# Self-Test: Reading a Binding Site Around Trp25

Trp25 is the only tryptophan in this target site, a broad aromatic surface on a helix. The target is a YCII-related domain-containing protein from Actinomycetes. Pro18, Ala19, Val21, Arg22, Glu26 and Phe29 share Trp25's helical region, and strand residue Tyr8 adds a second aromatic ring. Beside them runs a loop with three acidic residues, Asp15, Glu16 and Asp17, while Leu11, Pro12 and Val42 offer greasy patches. A binder therefore meets both oily and charged ground.

Target sequence: MGKYMVVYTGLPGQDEDPAEVRAAWERWFQELGAAVTDPGDVFTAGRTVATDGSSSDGTRTKLTGYTMLEADDLDAAVAMAAKCPGLANAAIEVYASVPLDSL

The binder is a 90-residue miniprotein whose fourth helix supplies many of the contacts.

Starting binder sequence: QRRKLSSEEFDRRLEEVFPGEDSEPLVEAYKDFRKVALDPDNDDEDELDELFYEAVRLAKELPGPDKFTFLMMAVDLYQRRKKERKKKKQ

This is the structural model for those sequences.
């Protein structure tokens, strides 16, 4: 079992039915059950901090949120993400993480 | 099956998804935010920001997936309006 981060870049639009969007996300989380270790956050804003410490509004990478999963391997995490309703709006990225507590 | 909604249909569906007096403040706040954000002639940036963050504040009172879904839709509209506003200044 490993820890994986699912990263979103899309958002549902204002011409989509909010009931259908809600039902799709609820179904996905319910199907995954305990594999969802953190349902995550939705990002409302972002700023960039440059290597010299200066900052500016906005971000180069337009991330919209994340969810954390537990899965047997990366292929299993990708299979879970392949059913995510967020794919209707944009591609999703899945990252494998190194479990720090195993050190 | 994902069908597309007009702005009026969206507002009506929102009321149907979140019925009742406990949800009414959020539904009305989101509708107020949408009215300002969807008006192409409204250039009041402070009003847009105020209404967006009020809707976000009220969305924190929703349980679970309702909160998550509602915030994604609010952020979508807010970001689109900010982008459109930036284009008009160019």
């Amino acid at each position: 079992m490993g820890k994986y981060m699912v990263v979103y870049t899309g958002l549902p639009g204002q011409d989509e039915d909010p009931a259908e969007v809600r039902a799709a996300w609820e179904r996905w989380f319910q199907e995954l059950g305990a594999a969802v270790t953190d349902p995550g956050d939705v990002f409302t804003a972002g700023r960039t901090v440059a290597t010299d410490g200066s900052s500016s509004d906005g971000t180069r990478t337009k991330l919209t949120g994340y969810t954390m999963l537990e899965a047997d391997d990366l292929d299993a995490a990708v299979a879970m993400a392949a059913k995510c309703p967020g794919l209707a709006n944009a591609a999703i990225e899945v990252y494998a993480s190194v479990p720090l507590d195993s050190l | 099956q994902r069908r597309k909604l007009s702005s009026e249909e969206f507002d009506r569906r929102l009321e149907e998804v979140f019925p009742g007096e406990d949800s009414e403040p959020l539904v009305e706040a989101y509708k107020d935010f949408r009215k300002v954000a969807l008006d192409p002639d409204n250039d009041d940036e402070d009003e847009l920001d105020e209404l967006f963050y009020e809707a976000v504040r009220l969305a924190k009172e929703l349980p679970g997936p309702d909160k998550f879904t509602f915030l994604m839709m609010a952020v979508d509209l807010y970001q689109r309006r900010k982008k459109e506003r930036k284009k008009k200044k160019q």

All structures and binding outcomes here are computed; none has been measured. Each mutant is compared with the parent sequence, the best design so far, and replaces it only if predicted to bind better. Try to answer each question before reading on.

## Phe52 to Ile with Leu71 to Gln

Q: Does combining Phe52 to Ile (helix 3) with Leu71 to Gln (helix 4) sacrifice predicted binding strength?

A: Yes, the model predicts that strength is sacrificed, so the parent sequence stays. Phe52 packs on the target's Thr44 and Leu71 on its Val42; neither replacement is placed confidently. Polar glutamine is probably a poorer partner for Val42 than leucine, but the two effects cannot be separated.

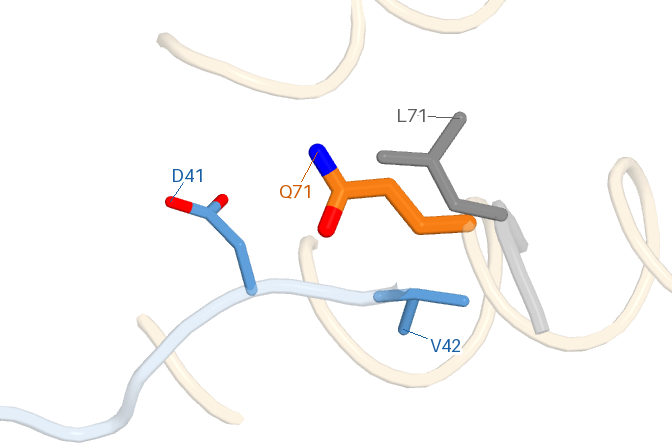
Close-up of Leu71 to Gln, with the old side chain gray, the new one orange, and the target's Asp41 and Val42 blue. In every panel, a dashed line is a polar contact in that particular model; a bond that most other predictions lack is treated as absent in the text.

## Leu5 to Tyr with Val75 to His

Q: If you tried Leu5 to Tyr (N-terminal loop) and Val75 to His (helix 4) in the binder, what outcome for binding would you anticipate?

A: A decline is predicted, and the parent sequence stays. Leu5 shares a backbone-to-backbone hydrogen bond with the target's Asp15 and touches Asp15, Glu16 and Asp17. Tyr5 keeps only Asp17, now also hydrogen-bonded. His75 retains valine's contacts with Leu11 and Thr44 and adds a hydrogen bond to the backbone of Phe43. The lost backbone pairing may outweigh these gains.

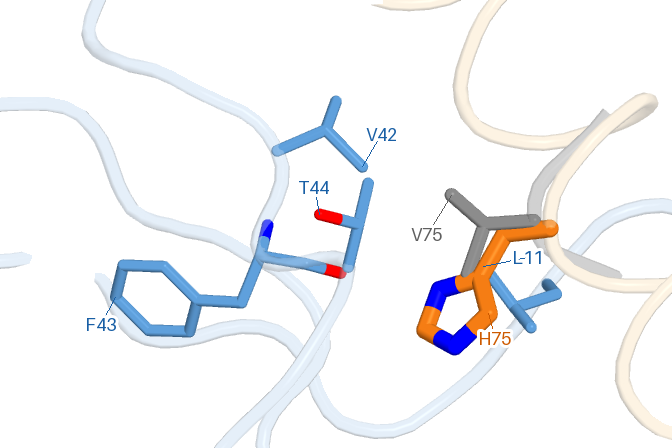
Close-up of Val75 to His, with the target's Leu11, Val42, Phe43 and Thr44.

## Asp76 to Gln with Gln79 to Leu

Q: Claim: the mutant with Asp76 to Gln and Gln79 to Leu, both on helix 4, is a better predicted binder than the parent sequence. Agree or disagree?

A: Disagree; it is predicted to bind worse, and the parent sequence stays. Asp76 packs on the target's Leu11 and Pro12, whereas Gln76 trades Pro12 for Gln14. Residue 79 only grazes the target either way. Elsewhere, the binder's Tyr30 loses its hydrogen bond to the target's Gln14. The longer side chain at 76 may fit less well, though the pair is untested separately.

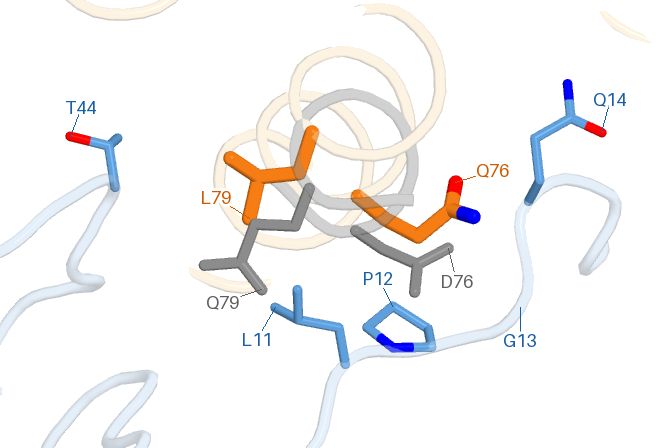
Close-up of Asp76 to Gln and Gln79 to Leu, with the target's Leu11, Pro12, Gly13, Gln14 and Thr44.

## Phe52 to Leu

Q: Which better describes the Phe52 to Leu mutant: a stronger predicted binder than the parent sequence, or a weaker one?

A: Neither; it is predicted to bind about equally, and the parent sequence stays. On helix 3, Phe52 packs on the target's Thr44, while Leu52 makes no steady contact. This lone substitution suggests that the aromatic contact at the rim contributes little, or that gains elsewhere offset it: Pro65 now reaches the target's Trp25 and Phe29.

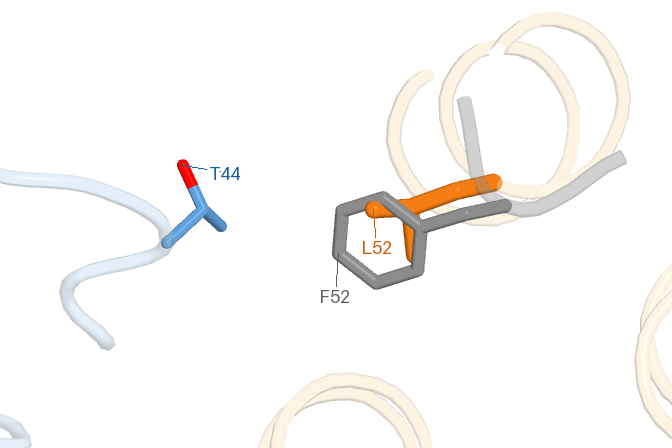
Close-up of Phe52 to Leu, with the target's Thr44.

## Asp76 to Ser

Q: Does Asp76 to Ser, on helix 4, leave predicted binding intact?

A: Yes, and it is predicted to improve it, so Ser76 enters the parent sequence. Asp76 packs on the target's Leu11 and Pro12. Ser76 still packs on Leu11, and its side chain hydrogen-bonds to the backbone of Pro12. A small, uncharged polar group probably suits this spot, where neither aspartate nor glutamine shows that bond.

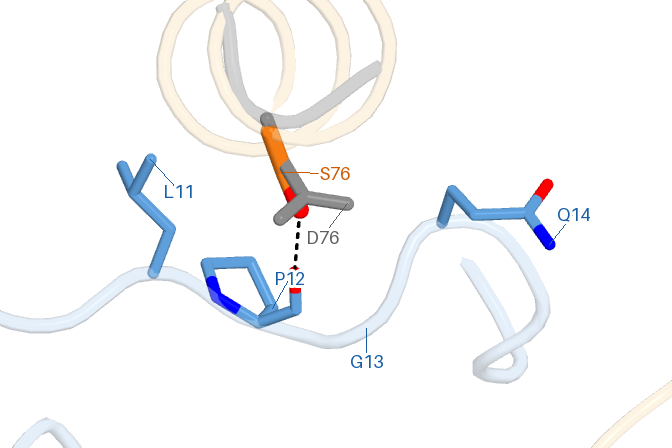
Close-up of Asp76 to Ser, with the target's Leu11, Pro12, Gly13 and Gln14.

## Leu5 to Asn with Val17 to Ile

Q: Characterise the predicted binding outcome of Leu5 to Asn (N-terminal loop) with Val17 to Ile (helix 1).

A: Impaired binding is predicted, and the parent sequence stays. Leu5 pairs through its backbone with the target's Asp15 and packs on Glu16 and Asp17; Asn5 holds nothing steadily. Ile17 keeps valine's contacts with Ala19 and Arg22 and adds Pro18. The contacts point towards the loss at position 5, but the mutant does not isolate it.

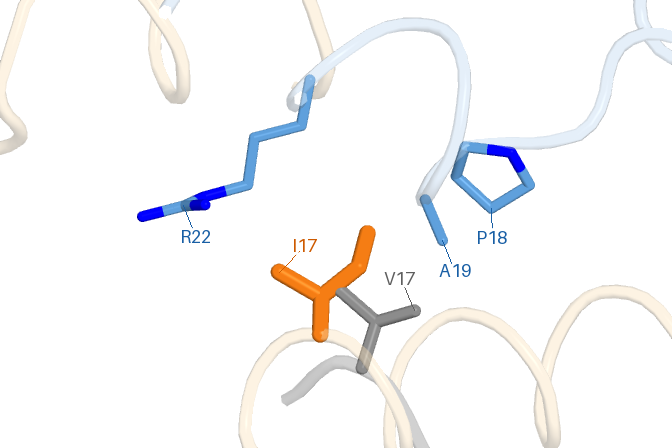
Close-up of Val17 to Ile, with the target's Pro18, Ala19 and Arg22.

## Leu62 to Phe with Phe68 to Met

Q: Does pairing Leu62 to Phe (loop) with Phe68 to Met (helix 4) sacrifice predicted binding strength?

A: No, predicted strength is preserved, about level with the parent sequence, which stays. Residue 62 makes no steady contact before or after. Phe68 packs on the target's Tyr8, Trp25, Phe29, Gly40, Asp41 and Val42; Met68 keeps all but Gly40 and Asp41. Methionine is also hydrophobic, which may be why it can stand in for the ring.

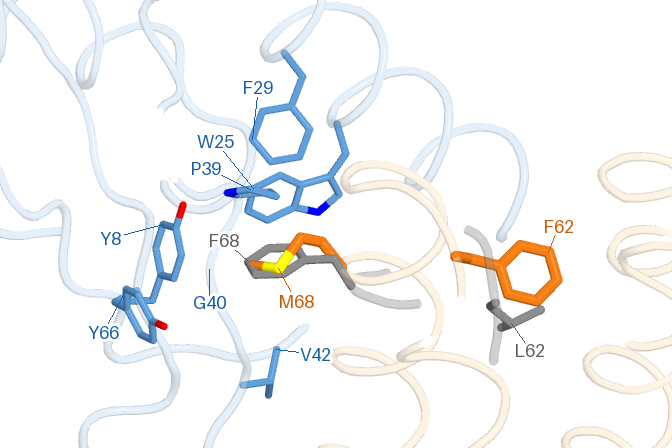
Close-up of Phe68 to Met and Leu62 to Phe, with the target's Tyr8, Trp25, Phe29, Pro39, Gly40, Val42 and Tyr66.

## Phe68 to Trp

Q: If you tried Phe68 to Trp on helix 4 of the binder, what outcome for binding would you anticipate?

A: A decline is predicted, and the parent sequence stays. Trp68 touches the same six target residues as Phe68, so its own contacts do not explain the result. Elsewhere, Leu5 loses the target's Glu16, Phe10 loses Asp15 and Met72 loses Tyr8. The larger side chain may crowd the site and disturb its neighbors.

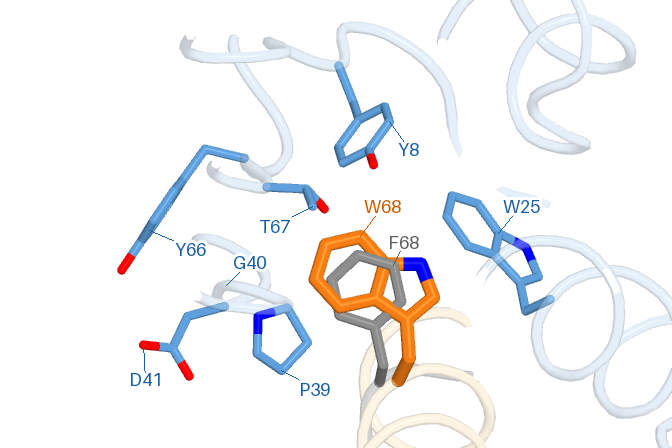
Close-up of Phe68 to Trp, with the target's Tyr8, Trp25, Pro39, Gly40, Asp41, Tyr66 and Thr67.

## Arg13 to Phe with Leu14 to Met

Q: Claim: the mutant with Arg13 to Phe and Leu14 to Met, both on helix 1, is a better predicted binder than the parent sequence. Agree or disagree?

A: Disagree; it is predicted to bind far worse, and the parent sequence stays. Arg13 forms a salt bridge with the target's Asp17 and packs on Pro18. Phe13 packs on Pro18 and Ala19 but has no charge to offer Asp17. Met14 loses leucine's contact with Pro18, and Leu5 lets go of the acidic loop. Losing the charge pairing probably matters, though its share is unknown.

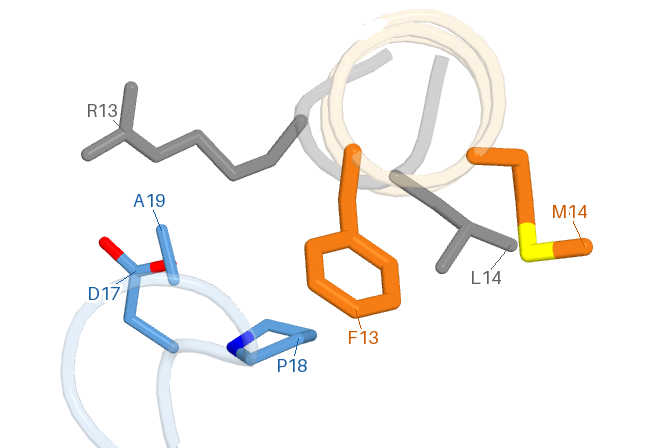
Close-up of Arg13 to Phe and Leu14 to Met, with the target's Asp17, Pro18 and Ala19.

## Val17 to Gly with Met73 to Phe

Q: Which better describes the mutant with Val17 to Gly (helix 1) and Met73 to Phe (helix 4): a stronger predicted binder than the parent sequence, or a weaker one?

A: A stronger binder is predicted, so Gly17 and Phe73 both enter the parent sequence. Val17 packs on the target's Ala19 and Arg22; Gly17 instead makes a backbone hydrogen bond to Arg22. Phe73 keeps methionine's contacts with Pro12, Glu16, Pro18 and Val21, and its backbone hydrogen-bonds to Gln14. An aromatic ring probably suits the two prolines, but the credit is shared.

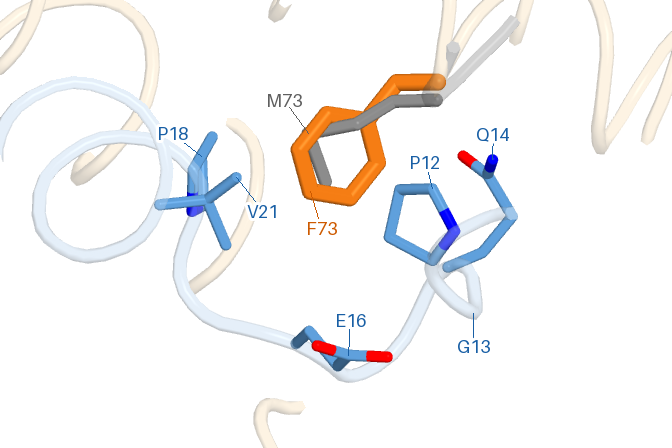
Close-up of Met73 to Phe, with the target's Pro12, Gly13, Gln14, Glu16, Pro18 and Val21.

## Phe10 to Trp with Tyr30 to Arg

Q: Does combining Phe10 to Trp (helix 1) with Tyr30 to Arg (helix 2) leave predicted binding intact?

A: No, it is predicted to impair binding badly, and the parent sequence stays. Trp10 keeps phenylalanine's packing on the target's Gln14 and Pro18 and adds a hydrogen bond to the backbone of Gln14. Arg30 loses tyrosine's hydrogen bond to Gln14. That single loss hardly seems enough to explain so large a drop.

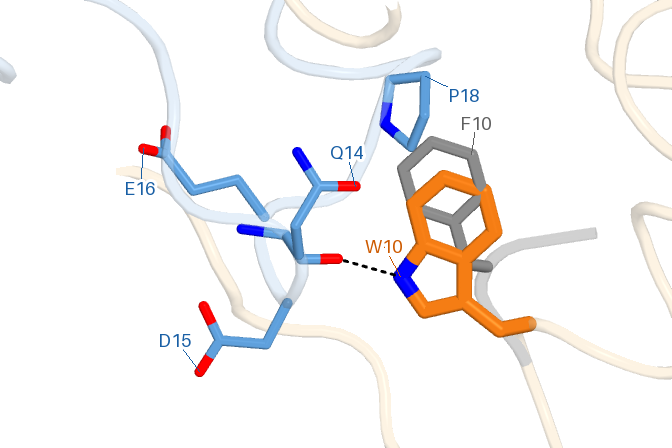
Close-up of Phe10 to Trp, with the target's Gln14, Asp15, Glu16 and Pro18.

## Glu16 to Arg

Q: Characterise the predicted binding outcome of Glu16 to Arg, on the binder's helix 1.

A: Severely impaired binding is predicted, and the parent sequence stays. The binder's residue 16 touches no target residue steadily before or after. At a distance, Lys4 loses its packing and salt bridge with the target's Asp15, and Leu5 loses its backbone hydrogen bond there. Reversing the charge may disturb the binder's own structure, but the contacts cannot confirm this.

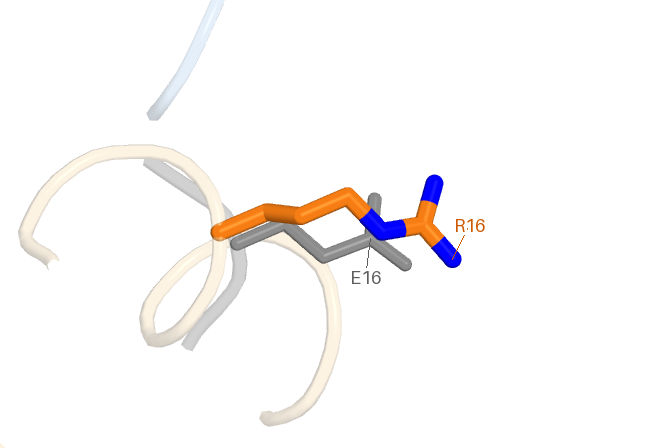
Close-up of the binder's Glu16 to Arg, with no target residue close enough to be drawn.

## Gly64 to Pro with Phe68 to Met

Q: Does pairing Gly64 to Pro with Phe68 to Met, both on helix 4, sacrifice predicted binding strength?

A: No, predicted strength improves, so Pro64 and Met68 enter the parent sequence. Gly64 has no steady contact, while Pro64 packs on the target's Phe29 and Pro39. Phe68 touches Tyr8, Trp25, Gly40, Asp41 and Val42; Met68 keeps just the two aromatics. Proline's added nonpolar surface probably helps, though the mutant does not isolate it.

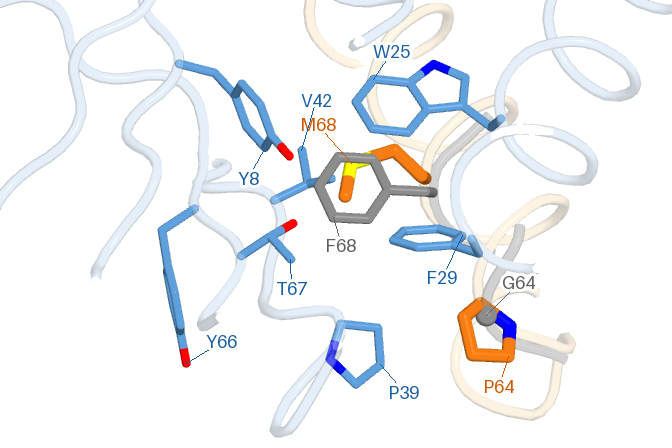
Close-up of Phe68 to Met and Gly64 to Pro, with the target's Tyr8, Trp25, Phe29, Pro39, Val42, Tyr66 and Thr67.

## Lys4 to Phe with Arg13 to Glu

Q: If you tried Lys4 to Phe (N-terminal loop) and Arg13 to Glu (helix 1) in the binder, what outcome for binding would you anticipate?

A: A steep decline is predicted, and the parent sequence stays. Lys4 packs on the target's Asp15, which Phe4 scarcely meets. Arg13 forms a salt bridge with Asp17; Glu13 still packs on Asp17 and Pro18 but sets a negative charge beside a negative charge. Repulsion is a likely contributor, alongside whatever the other substitution costs.

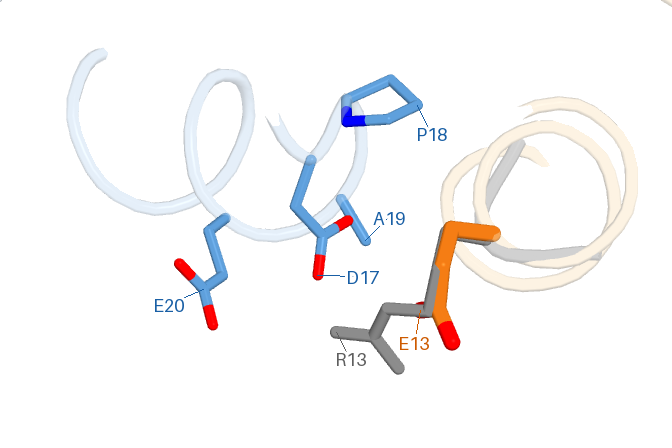
Close-up of Arg13 to Glu, with the target's Asp17, Pro18, Ala19 and Glu20.

## Lys4 to Tyr

Q: Claim: the Lys4 to Tyr mutant, changed in the N-terminal loop, is a better predicted binder than the parent sequence. Agree or disagree?

A: Disagree; it is predicted to be about equal, and the parent sequence stays. Lys4 packs on the target's Asp15, and so does Tyr4. Because the parent sequence shows no salt bridge here at this stage, giving up lysine's charge may cost little.

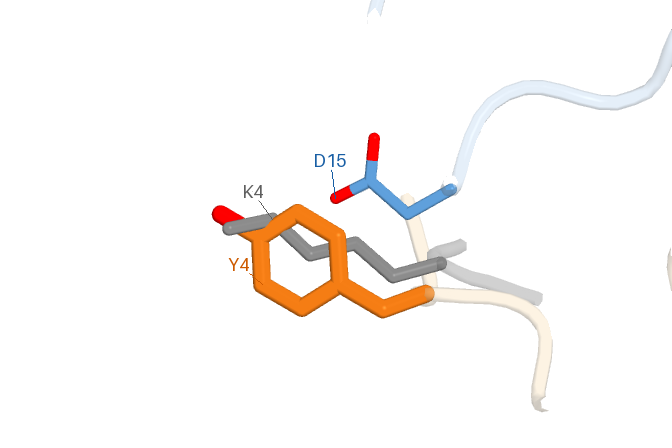
Close-up of Lys4 to Tyr, with the target's Asp15.

## Leu5 to Ile with Phe73 to Tyr

Q: Which better describes the mutant with Leu5 to Ile (N-terminal loop) and Phe73 to Tyr (helix 4): a stronger predicted binder than the parent sequence, or a weaker one?

A: Neither; predicted binding is about equal, and the parent sequence stays. Ile5 keeps the backbone pairing with the target's Asp15 and the contact with Asp17. Tyr73 keeps phenylalanine's packing on Pro12, Glu16, Pro18 and Val21, adding hydrogen bonds to Gln14 and the backbone of Glu16. Both replacements resemble the originals, which may explain the tie.

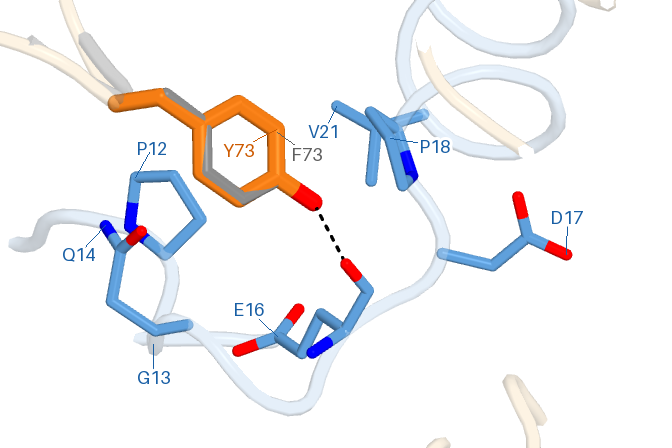
Close-up of Phe73 to Tyr, with the target's Pro12, Gly13, Gln14, Glu16, Asp17, Pro18 and Val21.

## Arg34 to Tyr with Lys89 to Arg

Q: Does combining Arg34 to Tyr (helix 2) with Lys89 to Arg (helix 4) leave predicted binding intact?

A: No, it is predicted to impair binding badly, and the parent sequence stays. Arg34 merely brushes the target's Gln14, Tyr34 makes no steady contact, and residue 89 touches nothing either way. Lys4 and Leu5 lose their contacts with the acidic loop, but why these distant substitutions would cause that is unclear.

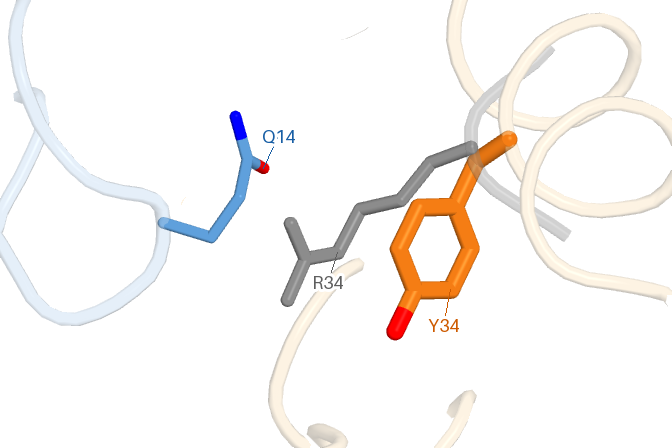
Close-up of Arg34 to Tyr, with the target's Gln14.

## Arg2 to Pro with Pro65 to Ala

Q: Characterise the predicted binding outcome of Arg2 to Pro (N-terminal loop) with Pro65 to Ala (helix 4).

A: Essentially unchanged binding is predicted, and the parent sequence stays. Arg2 forms a salt bridge with the target's Glu16, which Pro2 cannot. Ala65 still packs on Trp25, Glu26 and Phe29, as Pro65 does. The salt bridge at residue 2 may therefore be worth little.

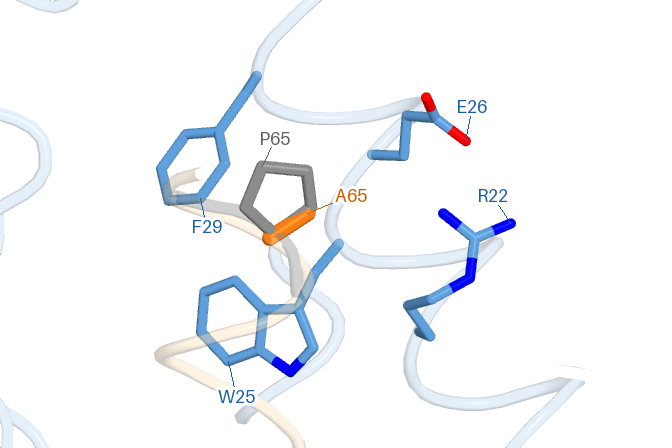
Close-up of Pro65 to Ala, with the target's Arg22, Trp25, Glu26 and Phe29.

## Leu14 to Val with Thr69 to Phe

Q: Does pairing Leu14 to Val (helix 1) with Thr69 to Phe (helix 4) sacrifice predicted binding strength?

A: Yes, much strength is predicted to be lost, and the parent sequence stays. Val14 still packs on the target's Pro18. Thr69 packs on Val21 and Arg22 and hydrogen-bonds to the backbone of Arg22; Phe69 adds Pro18 but cannot make that side-chain bond. Its loss may contribute, though the substitutions are not separated.

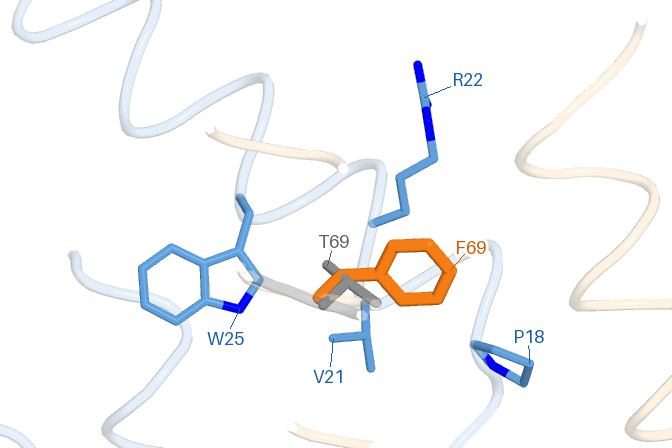
Close-up of Thr69 to Phe, with the target's Pro18, Val21, Arg22 and Trp25.

## The Final Design

The overall best is the last parent sequence, carrying Gly17, Pro64, Met68, Phe73 and Ser76. It is predicted to bind far better than the starting design.

Final binder sequence: QRRKLSSEEFDRRLEEGFPGEDSEPLVEAYKDFRKVALDPDNDDEDELDELFYEAVRLAKELPPPDKMTFLMFAVSLYQRRKKERKKKKQ

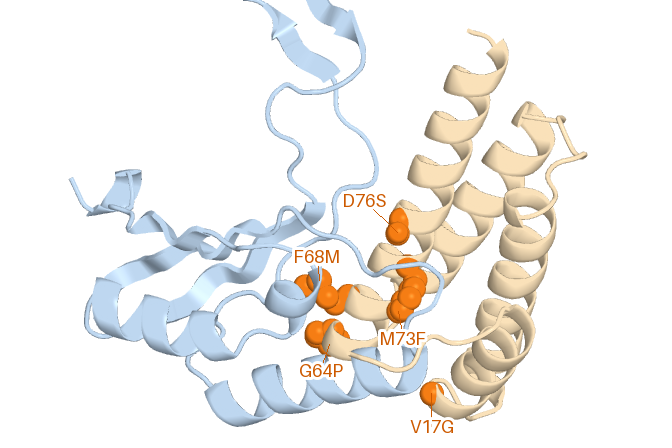
The whole final complex, with the target pale blue, the binder pale orange, and side chains that differ from the start as orange spheres.

## What This Target Wants from a Binder

The predictions favor a helix 4 that is mostly nonpolar where it meets the target. Position 68 wants a hydrophobic side chain against Tyr8 and Trp25: methionine serves, while tryptophan is predicted to be worse. Position 73 favors an aromatic residue near Pro12 and Pro18, with phenylalanine and tyrosine looking similar. Proline at 64 appears useful beside Phe29 and Pro39, though it was tested only together with Met68.

Small polar groups have their place too. Serine at 76 has the clearest support, having improved predicted binding alone. Threonine at 69 is worth keeping for its bond to the backbone of Arg22, and bulky phenylalanine there is a risk, though it was tried only in company.

Facing the acidic loop, the predictions favor arginine at 13, opposite Asp17; both mutants lacking it fare far worse, each with a second substitution. Position 5 seems to need leucine or isoleucine, which preserve the backbone pairing with Asp15. Position 4 tolerates tyrosine as well as lysine.

Avoid negative charge near Asp17, and be wary of glutamine at 71 against Val42. Be careful, too, with residues that never touch the target: reversing the charge at the binder's Glu16 is predicted to be very costly. By contrast, position 52 accepts leucine, so that edge offers more freedom.